Designing a minibinder against a hemerythrin domain-containing protein

The target is a hemerythrin domain-containing protein from Actinomycetota, or possibly one domain of it.

Target sequence: MDGLDLLIADHNRFRGIFTRFQEAKDNEDVDEMGELADKLAFELKVHTDLEEKIFYPAVRKLDEEIAEVVDEGLQEHHVGDVLVEEASTLQPGEDEWVAKITVLIESVEHHIDEEEEELFPQVRTKSDAETRAEWGARMEAMKAEQGAPKPADAEKLSLDELKQLASEQQIANRSKMSREDLAAAVDAR

Starting binder sequence: RSAREELRAFRRFIESIIRAVRSSSSSYSFAKVLRALFAGYRRFASRVPDDKEGRRAKRQARRALLYAIVYLTRYFRARREERKRQ

Modelled complex:
């Protein structure tokens, strides 16, 4: 799998979590809010570890401007770490906890948007598909070792989860697809 | 106007927010303050050119934003701990 596609798939999973968290907040569903925050914190840590250990070291060598964007991305990862740590000292549902998780979500959204808009296009231009596939393979192996969801695990999702993910990825003709076709389309992204 | 001038204005905006929060912290919510900082960054980013100087200014602005976020996160945590003791 292309390493950029793997990272974008994680970003889309985060966007799904953001949507579900807002819905849980609107419904005052504190248990769901807590579960989603825990899911985000775990998956975010795995994701940023992949970037810090595999992706960033590889891509910073491609160009000086890419290296500068990588350095900024590392600082954005630190902000996420701080916010997760701060929220862990609070009870889910407290006003301050909700505020900190909301800011974490906004910070992560800002970070992943900047990566997709500023970093990934430059990396794609200055790398070939074989190299990116090698990065993807290394990151997939690390995700599997840590037990985090990966794009190739669409078979483990319920039909409703597959439909939601396909909607978020804007997959065409998704309403006419069987579960198997949806899983394949989600995995191919 | 210039990327440098916009960066200076954004830094002053951050400083004014932090100063206001410190002078009357009970009047500010953490979430609203941080949203204001992100909105300020978006306004700054929309005003700088998409060239090397503008990209450099954006990176410097993001650094300033990150420092402010860390500071305010810890500032509001300390304030919450004080309220719990009362």
């Amino acid at each position: 799998m292309d390493g950029l596609d793997l990272l974008i798939a994680d970003h889309n999973r985060f966007r799904g979590i953001f949507t579900r968290f807002q819905e849980a907040k609107d419904n005052e569903d504190v248990d769901e809010m807590g579960e989603l925050a825990d899911k985000l914190a775990f998956e975010l840590k795995v994701h940023t570890d992949l970037e810090e250990k595999i992706f960033y070291p590889a891509v910073r060598k491609l160009d000086e401007e890419i290296a500068e964007v990588v350095d900024e991305g590392l600082q954005e990862h630190h902000v996420g770490d701080v916010l997760v740590e701060e929220a862990s000292t609070l009870q889910p549902g407290e006003d301050e906890w909700v505020a900190k998780i909301t800011v974490l979500i906004e910070s992560v959204e800002h970070h992943i948007d900047e990566e997709e808009e500023e970093l990934f296009p430059q990396v794609r231009t200055k790398s070939d598909a074989e190299t990116r596939a090698e990065w993807g393979a290394r990151m997939e192996a690390m995700k599997a070792e840590q037990g985090a969801p990966k794009p190739a695990d669409a078979e483990k999702l319920s039909l409703d989860e597959l439909k939601q993910l396909a909607s978020e990825q804007q997959i065409a003709n998704r309403s006419k697809m069987s579960r198997e076709d949806l899983a394949a389309a989600v995995d191919a992204r | 106007r210039s990327a440098r001038e916009e960066l200076r204005a954004f830094r002053r905006f951050i400083e004014s927010i932090i100063r206001a929060v410190r002078s009357s912290s009970s009047s500010y919510s953490f979430a609203k303050v941080l949203r204001a900082l992100f909105a300020g960054y978006r306004r700054f980013a929309s005003r700088v050119p998409d060239d090397k100087e503008g990209r450099r200014a954006k990176r410097q602005a993001r650094r300033a934003l990150l420092y402010a976020i860390v500071y305010l996160t810890r500032y509001f945590r300390a304030r919450r701990e004080e309220r719990k003791r009362q």

The structures and effects described here are predictions from a structural model, and none has been measured.

Step 1. Consider L34V, in the binder's second helix. Relative to the starting design, predicted affinity is raised sharply. The starting binder cannot be placed reliably on the target, whereas this one settles with Val34 against the target's Val103. Valine is shorter than leucine and may let the two hydrophobic surfaces sit closer together. This variant becomes the current lead.

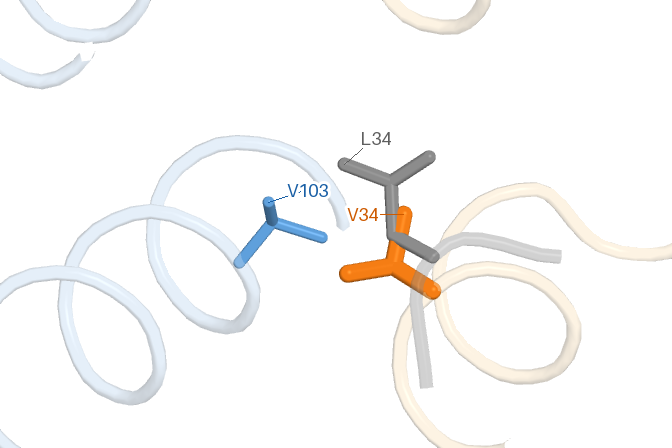
L34V beside the target's Val103, with the old side chain in gray, the new one in orange and the target in blue. Throughout, dashed lines are the polar contacts of just the one model drawn; the text follows the consensus of the predictions, so the two can differ.

Step 2. In the R63S variant, predicted recognition of the target is poorer. Arg63, in the binder's third helix, makes a salt bridge and a backbone hydrogen bond with the target's Glu72 and rests against Gln75. Serine offers only a hydrogen bond to Gln75, and the binder's Phe38 and Arg59 also lose some packing. This acidic stretch of the target seems to prefer a long, positive side chain, so Arg63 stays.

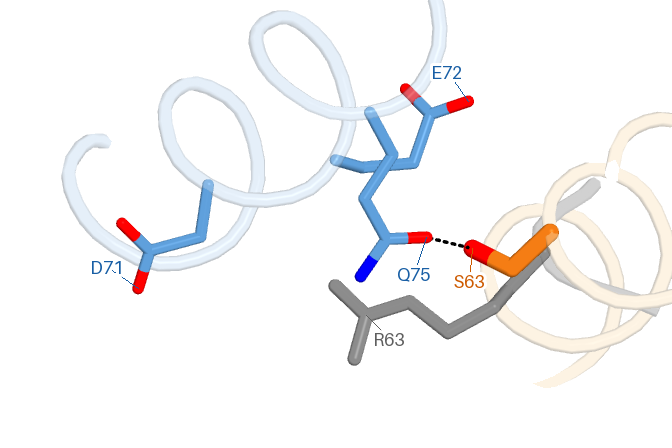
R63S with the target's Asp71, Glu72 and Gln75.

Step 3. Introduced into the current lead, V34M is a predicted setback for binding. Methionine still meets the target's Val103, but the binder's Arg35 loses its salt bridge to the target's Glu106, and its Arg59 and Arg62 lose packing. Like leucine, methionine may be too long here and shift the helix. Val34 is kept.

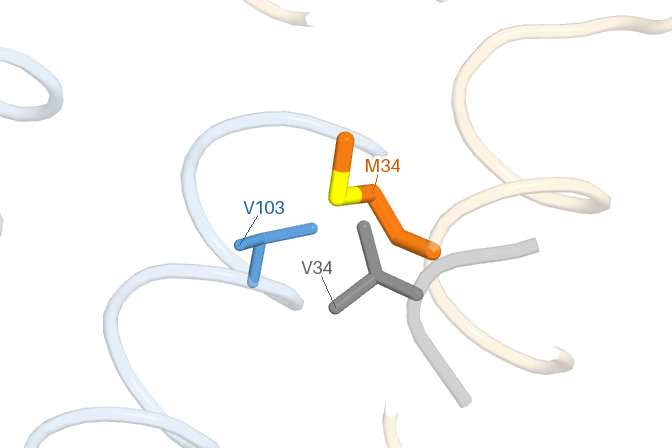
V34M next to the target's Val103.

Step 4. Consider A31G+Y67D. Modelled affinity is lowered sharply, and the binder no longer finds a dependable position. In the current lead, its Ala31 sits against the target's Ala99, while its Tyr67 only grazes Gln75. Glycine removes a small hydrophobic contact and tends to loosen helices, which makes it a plausible cause, although this step cannot separate the changes. Neither is kept.

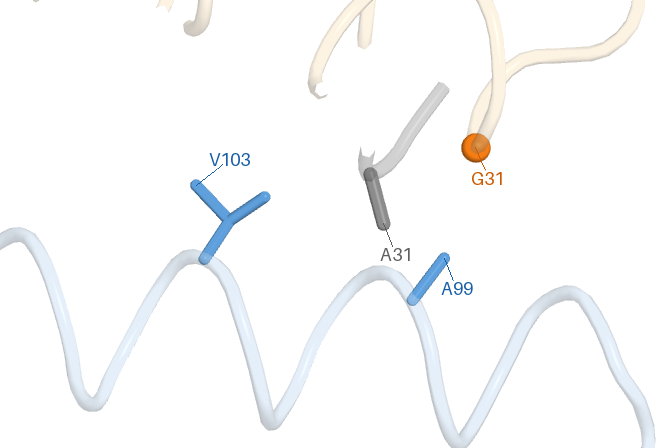
A31G with the target's Ala99 and Val103.

Step 5. In the F30E+L66D variant, predicted recognition is much better. The binder's Phe30 lies against the target's Ala99, Lys100 and Val103; glutamate keeps only Lys100, adding a salt bridge to it. Asp66 touches the same target residues as Leu66 (Gln75, Glu76 and Val79), despite sharing Glu76's charge. Elsewhere, the binder's Tyr41 gains a hydrogen bond to the target's Glu114 and its Ala31 reaches Thr102, while a few other contacts lapse. Neither change can be credited alone yet, and both enter the current lead.

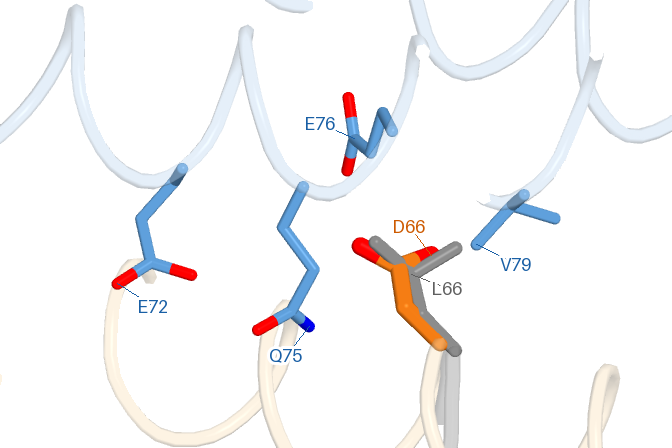
L66D among the target's Glu72, Gln75, Glu76 and Val79.

Step 6. Introduced into this binder, Y41K is predicted to be neutral for binding. Tyr41, in the second helix, leans on the target's His110 and Glu114 and hydrogen-bonds to the latter. Lysine instead makes a hydrogen bond to His110 and a salt bridge to Glu114. The two ways of engaging these residues appear roughly equivalent, and the current lead keeps its tyrosine.

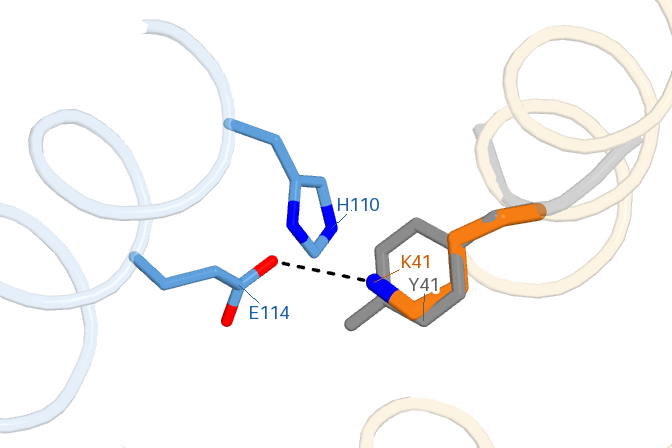
Y41K with the target's His110 and Glu114.

Step 7. Consider R62F+R63Y. Relative to the current lead, computed affinity is much lower. The binder's Arg62 forms salt bridges with the target's Glu76 and Glu114, and its Arg63 contacts Glu72 and Gln75. Phe62 lies against Glu72, Glu76 and His110, and Tyr63 against Gln75, but neither ring can balance a negative charge. The binder's Tyr41 also loses its hold on the target's Glu114. Removing positive charge from such an acidic surface probably explains the drop, and both arginines stay.

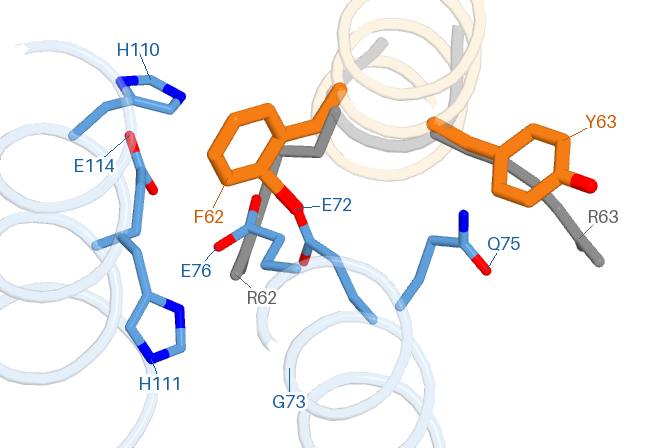
R62F+R63Y near the target's Glu72, Gln75, Glu76, His110 and Glu114.

Step 8. In the E30F variant, predicted recognition of the target is better. Restoring phenylalanine gives up the salt bridge to the target's Lys100, but the ring nestles among Leu83, Ala99, Lys100 and Val103. The binder's Thr73 also gains contact with the target's Val82 and Glu86. Covering this hydrophobic patch seems worth more than the charge pair.

The variant becomes the current lead. It differs from the step 1 design only by L66D, so the aspartate accounts for the large predicted gain between them. The contacts do not explain why, given its acidic neighbours.

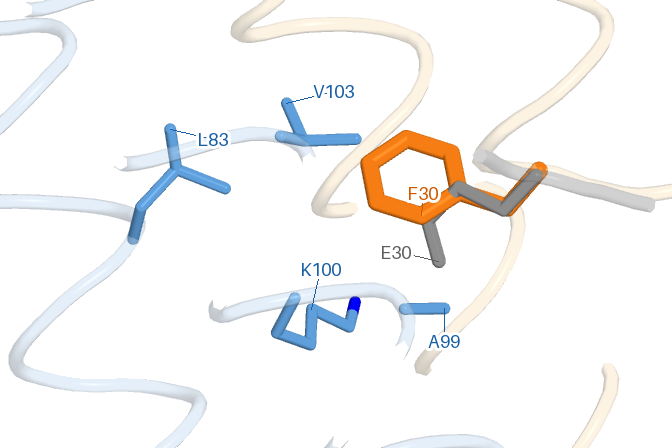
E30F with the target's Leu83, Ala99, Lys100 and Val103.

Step 9. Introduced on its own, Y67D is a neutral change for predicted binding. The binder's Tyr67 only brushes the target's Gln75, and aspartate makes a hydrogen bond to it, with small shifts in the nearby arginines. This tolerance points to A31G as the problem in step 4, although the surrounding design has since changed. Tyr67 is retained.

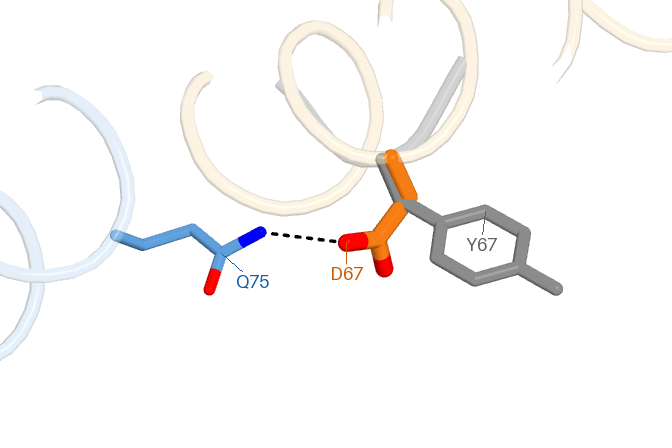
Y67D beside the target's Gln75.

Step 10. Consider F38I+D66L. Predicted affinity falls steeply, leaving no reliable bound arrangement. In the current lead, the binder's Phe38 spreads across the target's Glu106, Ser107 and His110, a surface that the smaller isoleucine may be unable to cover. D66L also undoes an earlier gain. However, the step 1 design docks with Leu66, so F38I may well contribute. Both changes are dropped.

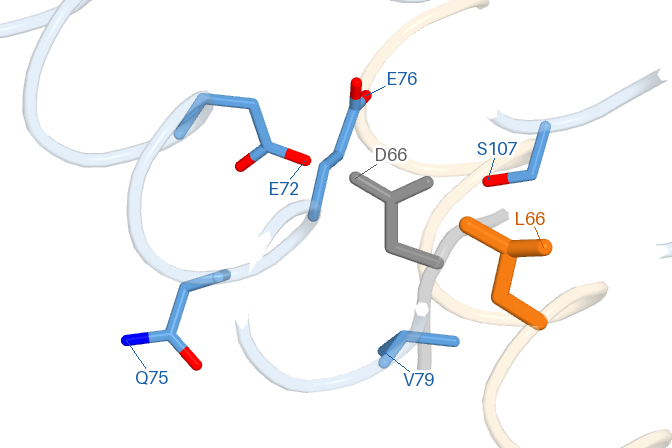
D66L with the target's Glu72, Gln75, Glu76, Val79 and Ser107.

Step 11. In the F30W+R62K variant, modelled recognition is far poorer, and the binder's placement becomes uncertain. Tryptophan may be too bulky for the patch that Phe30 occupies between the target's Leu83 and Val103. Lysine keeps the charge of the binder's Arg62 but lacks its broad guanidinium group, which may be needed to span the target's Glu76 and Glu114. Either change could be responsible, and neither is adopted.

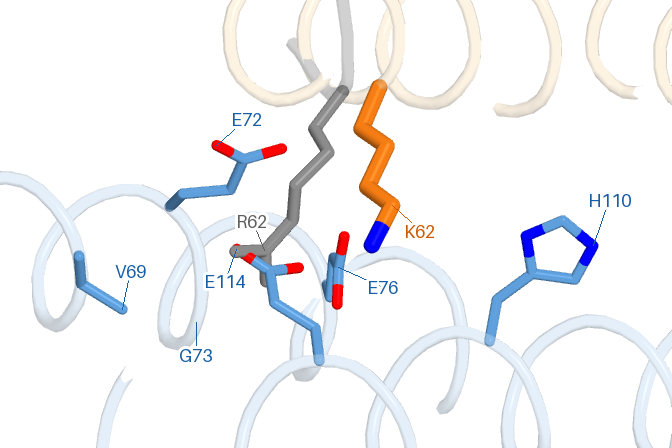
R62K near the target's Val69, Glu72, Glu76, His110 and Glu114.

Step 12. Introduced into the third helix, Y75F is expected to be neutral for binding. Neither tyrosine nor phenylalanine at this binder position makes lasting contact with the target, so the missing hydroxyl has no interface bond to break. The current lead is unchanged.

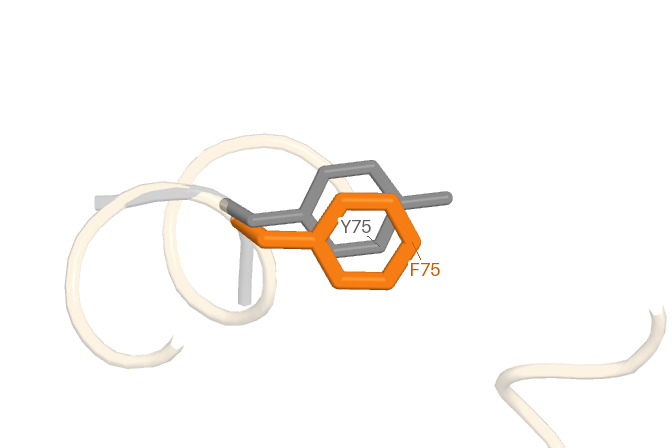
Y75F, with no target residue close enough to be drawn.

Step 13. Consider R59N+R77D. Computed affinity is lowered sharply, and the model cannot settle on a complex. These arginines sit far apart along the binder's third helix. Arg59 pairs with the target's Glu65 and Glu68 and lies along Val69 and Glu72, while Arg77 pairs with Glu86. Asparagine is short and uncharged, and aspartate would be expected to repel Glu86. Their separate costs are unknown, and both arginines remain.

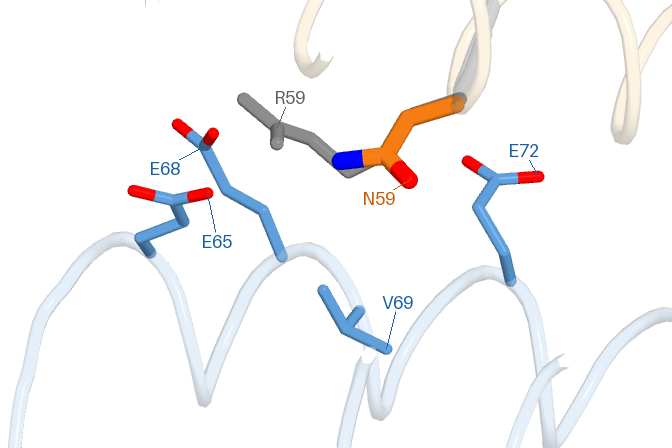
R59N, laid onto the earlier design's pose, with the target's Glu65, Glu68, Val69 and Glu72.

Step 14. In the R74Q variant, predicted recognition is poorer. The binder's Arg74 only skims the target's His78, Val82 and Glu86, and glutamine retains just a faint contact with Glu86. Backbone hydrogen bonds from the binder's Arg63 to Glu72 and its Thr73 to Lys100 also disappear, though Arg63 gains one to Gln75. Positive charge may help here even without a salt bridge. Arg74 stays.

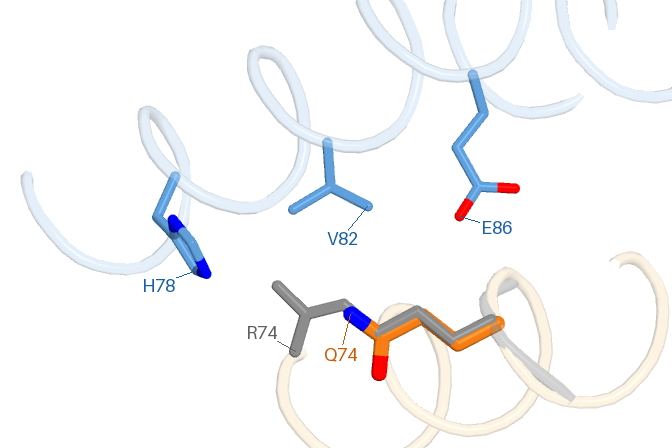
R74Q with the target's His78, Val82 and Glu86.

Step 15. Introduced into the current lead, F30H is a setback for modelled binding. Histidine hydrogen-bonds to the target's Lys100 and still touches Val103, but it gives up Leu83 and Ala99. The binder's Thr73 again loses its bond to Lys100. As with glutamate, a polar interaction seems a poor trade for hydrophobic coverage, so Phe30 is kept.

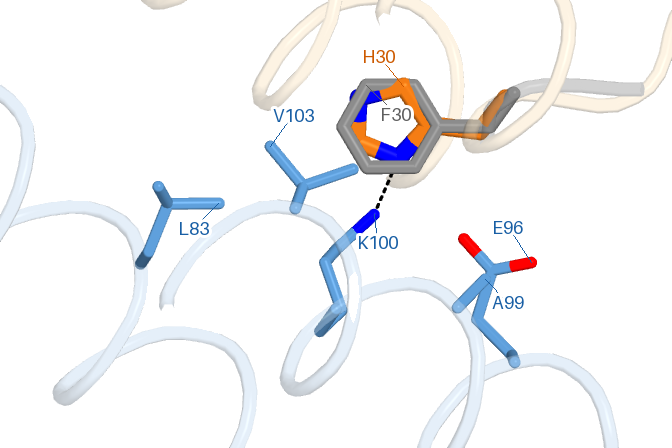
F30H with the target's Leu83, Glu96, Ala99, Lys100 and Val103.

Step 16. Consider I69H. Predicted affinity is greatly lowered, with no trustworthy docked position. Ile69, in the binder's third helix, presses against the target's Val79. A flat, polar imidazole is probably a poor match in both shape and chemistry for this hydrophobic spot. The isoleucine remains.

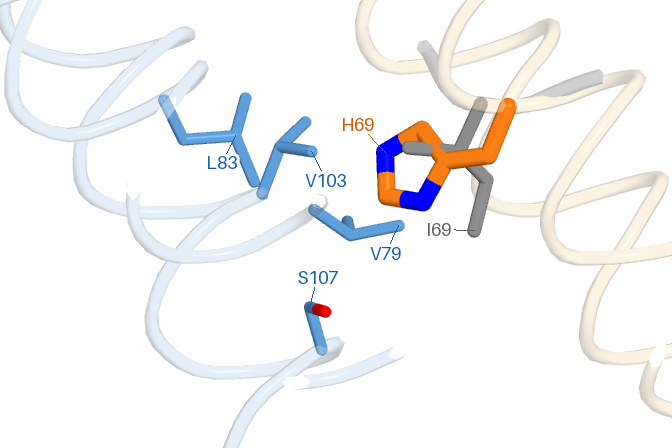
I69H near the target's Val79, Leu83, Val103 and Ser107.

Step 17. In the F76M variant, computed recognition is far poorer. The binder's Phe76 has only a glancing contact with the target's Glu96, and methionine has none that persists, which hardly explains so large an effect. Elsewhere, the binder's Arg63, Ile69 and Thr73 lose packing against the target's Glu72, Val79 and Leu83, respectively. The ring may support the binder's own fold and keep the third helix in place. Phe76 stays.

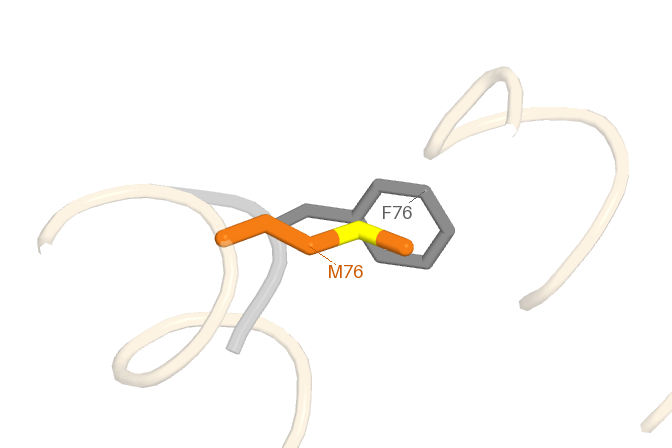
F76M, with no target residue near enough to appear.

Step 18. Introduced together, the changes R74D+R77A are a predicted setback for binding. Asp74 brings a negative charge close to the target's Glu86, while Ala77 barely reaches that residue and cannot replace Arg77's salt bridge. The binder's Thr73 also loses its backbone hydrogen bond to the target's Lys100. Both changes plausibly weaken the attraction to Glu86, and neither is carried forward.

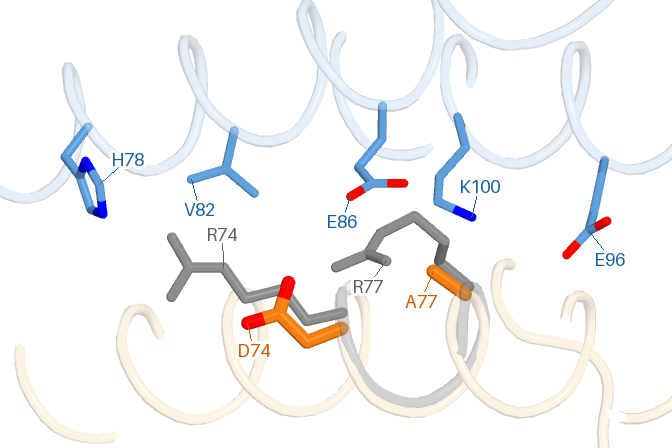
R74D+R77A with the target's His78, Val82, Glu86, Glu96 and Lys100.

The best design overall is the one from step 8, which carries L34V+L66D relative to the start. It has a confidently modelled interface and is predicted to bind far better than the starting binder.

Final binder sequence: RSAREELRAFRRFIESIIRAVRSSSSSYSFAKVVRALFAGYRRFASRVPDDKEGRRAKRQARRALDYAIVYLTRYFRARREERKRQ

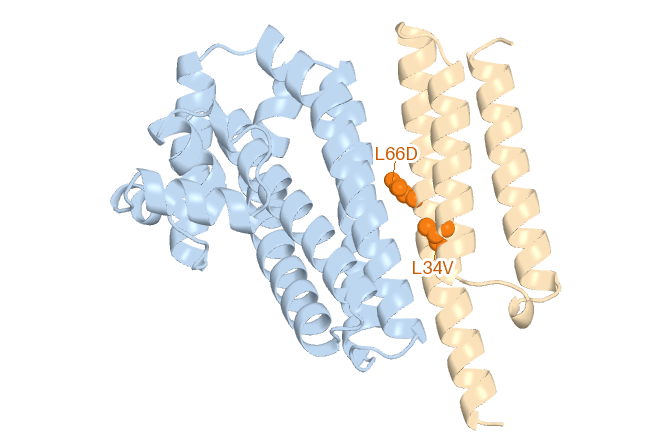
The final complex, with the target in pale blue, the binder in pale orange and the side chains that differ from the start as orange spheres.

For this target, the predictions favor a closely fitted hydrophobic centre flanked by positive charge. On the binder's second helix, that means phenylalanine at 30 for the patch around the target's Leu83, Ala99 and Val103, and a compact valine at 34. Ala31 and Phe38 are probably worth keeping, while position 41 accepts tyrosine or lysine. On the third helix, Ile69 and Val70 meet the target's Val79, and Thr73 sits by its Val82, Leu83 and Lys100. Aspartate is favored over leucine at 66, for reasons the contacts leave open.

The target's glutamates call for basic partners. The binder's Arg59 pairs with Glu65 and Glu68, Arg62 with Glu76 and Glu114, Arg63 with Glu72, and Arg77 with Glu86. Its Arg55, Lys58 and Arg80 add further salt bridges, though these positions are untested.

The predictions argue against longer side chains at binder position 34, polar ones at 30 or 69, and stripping arginines from the third helix. Positions 67 and 75 tolerate the changes tried, but light contact does not guarantee that freedom: both Arg74 and Phe76 are best left in place.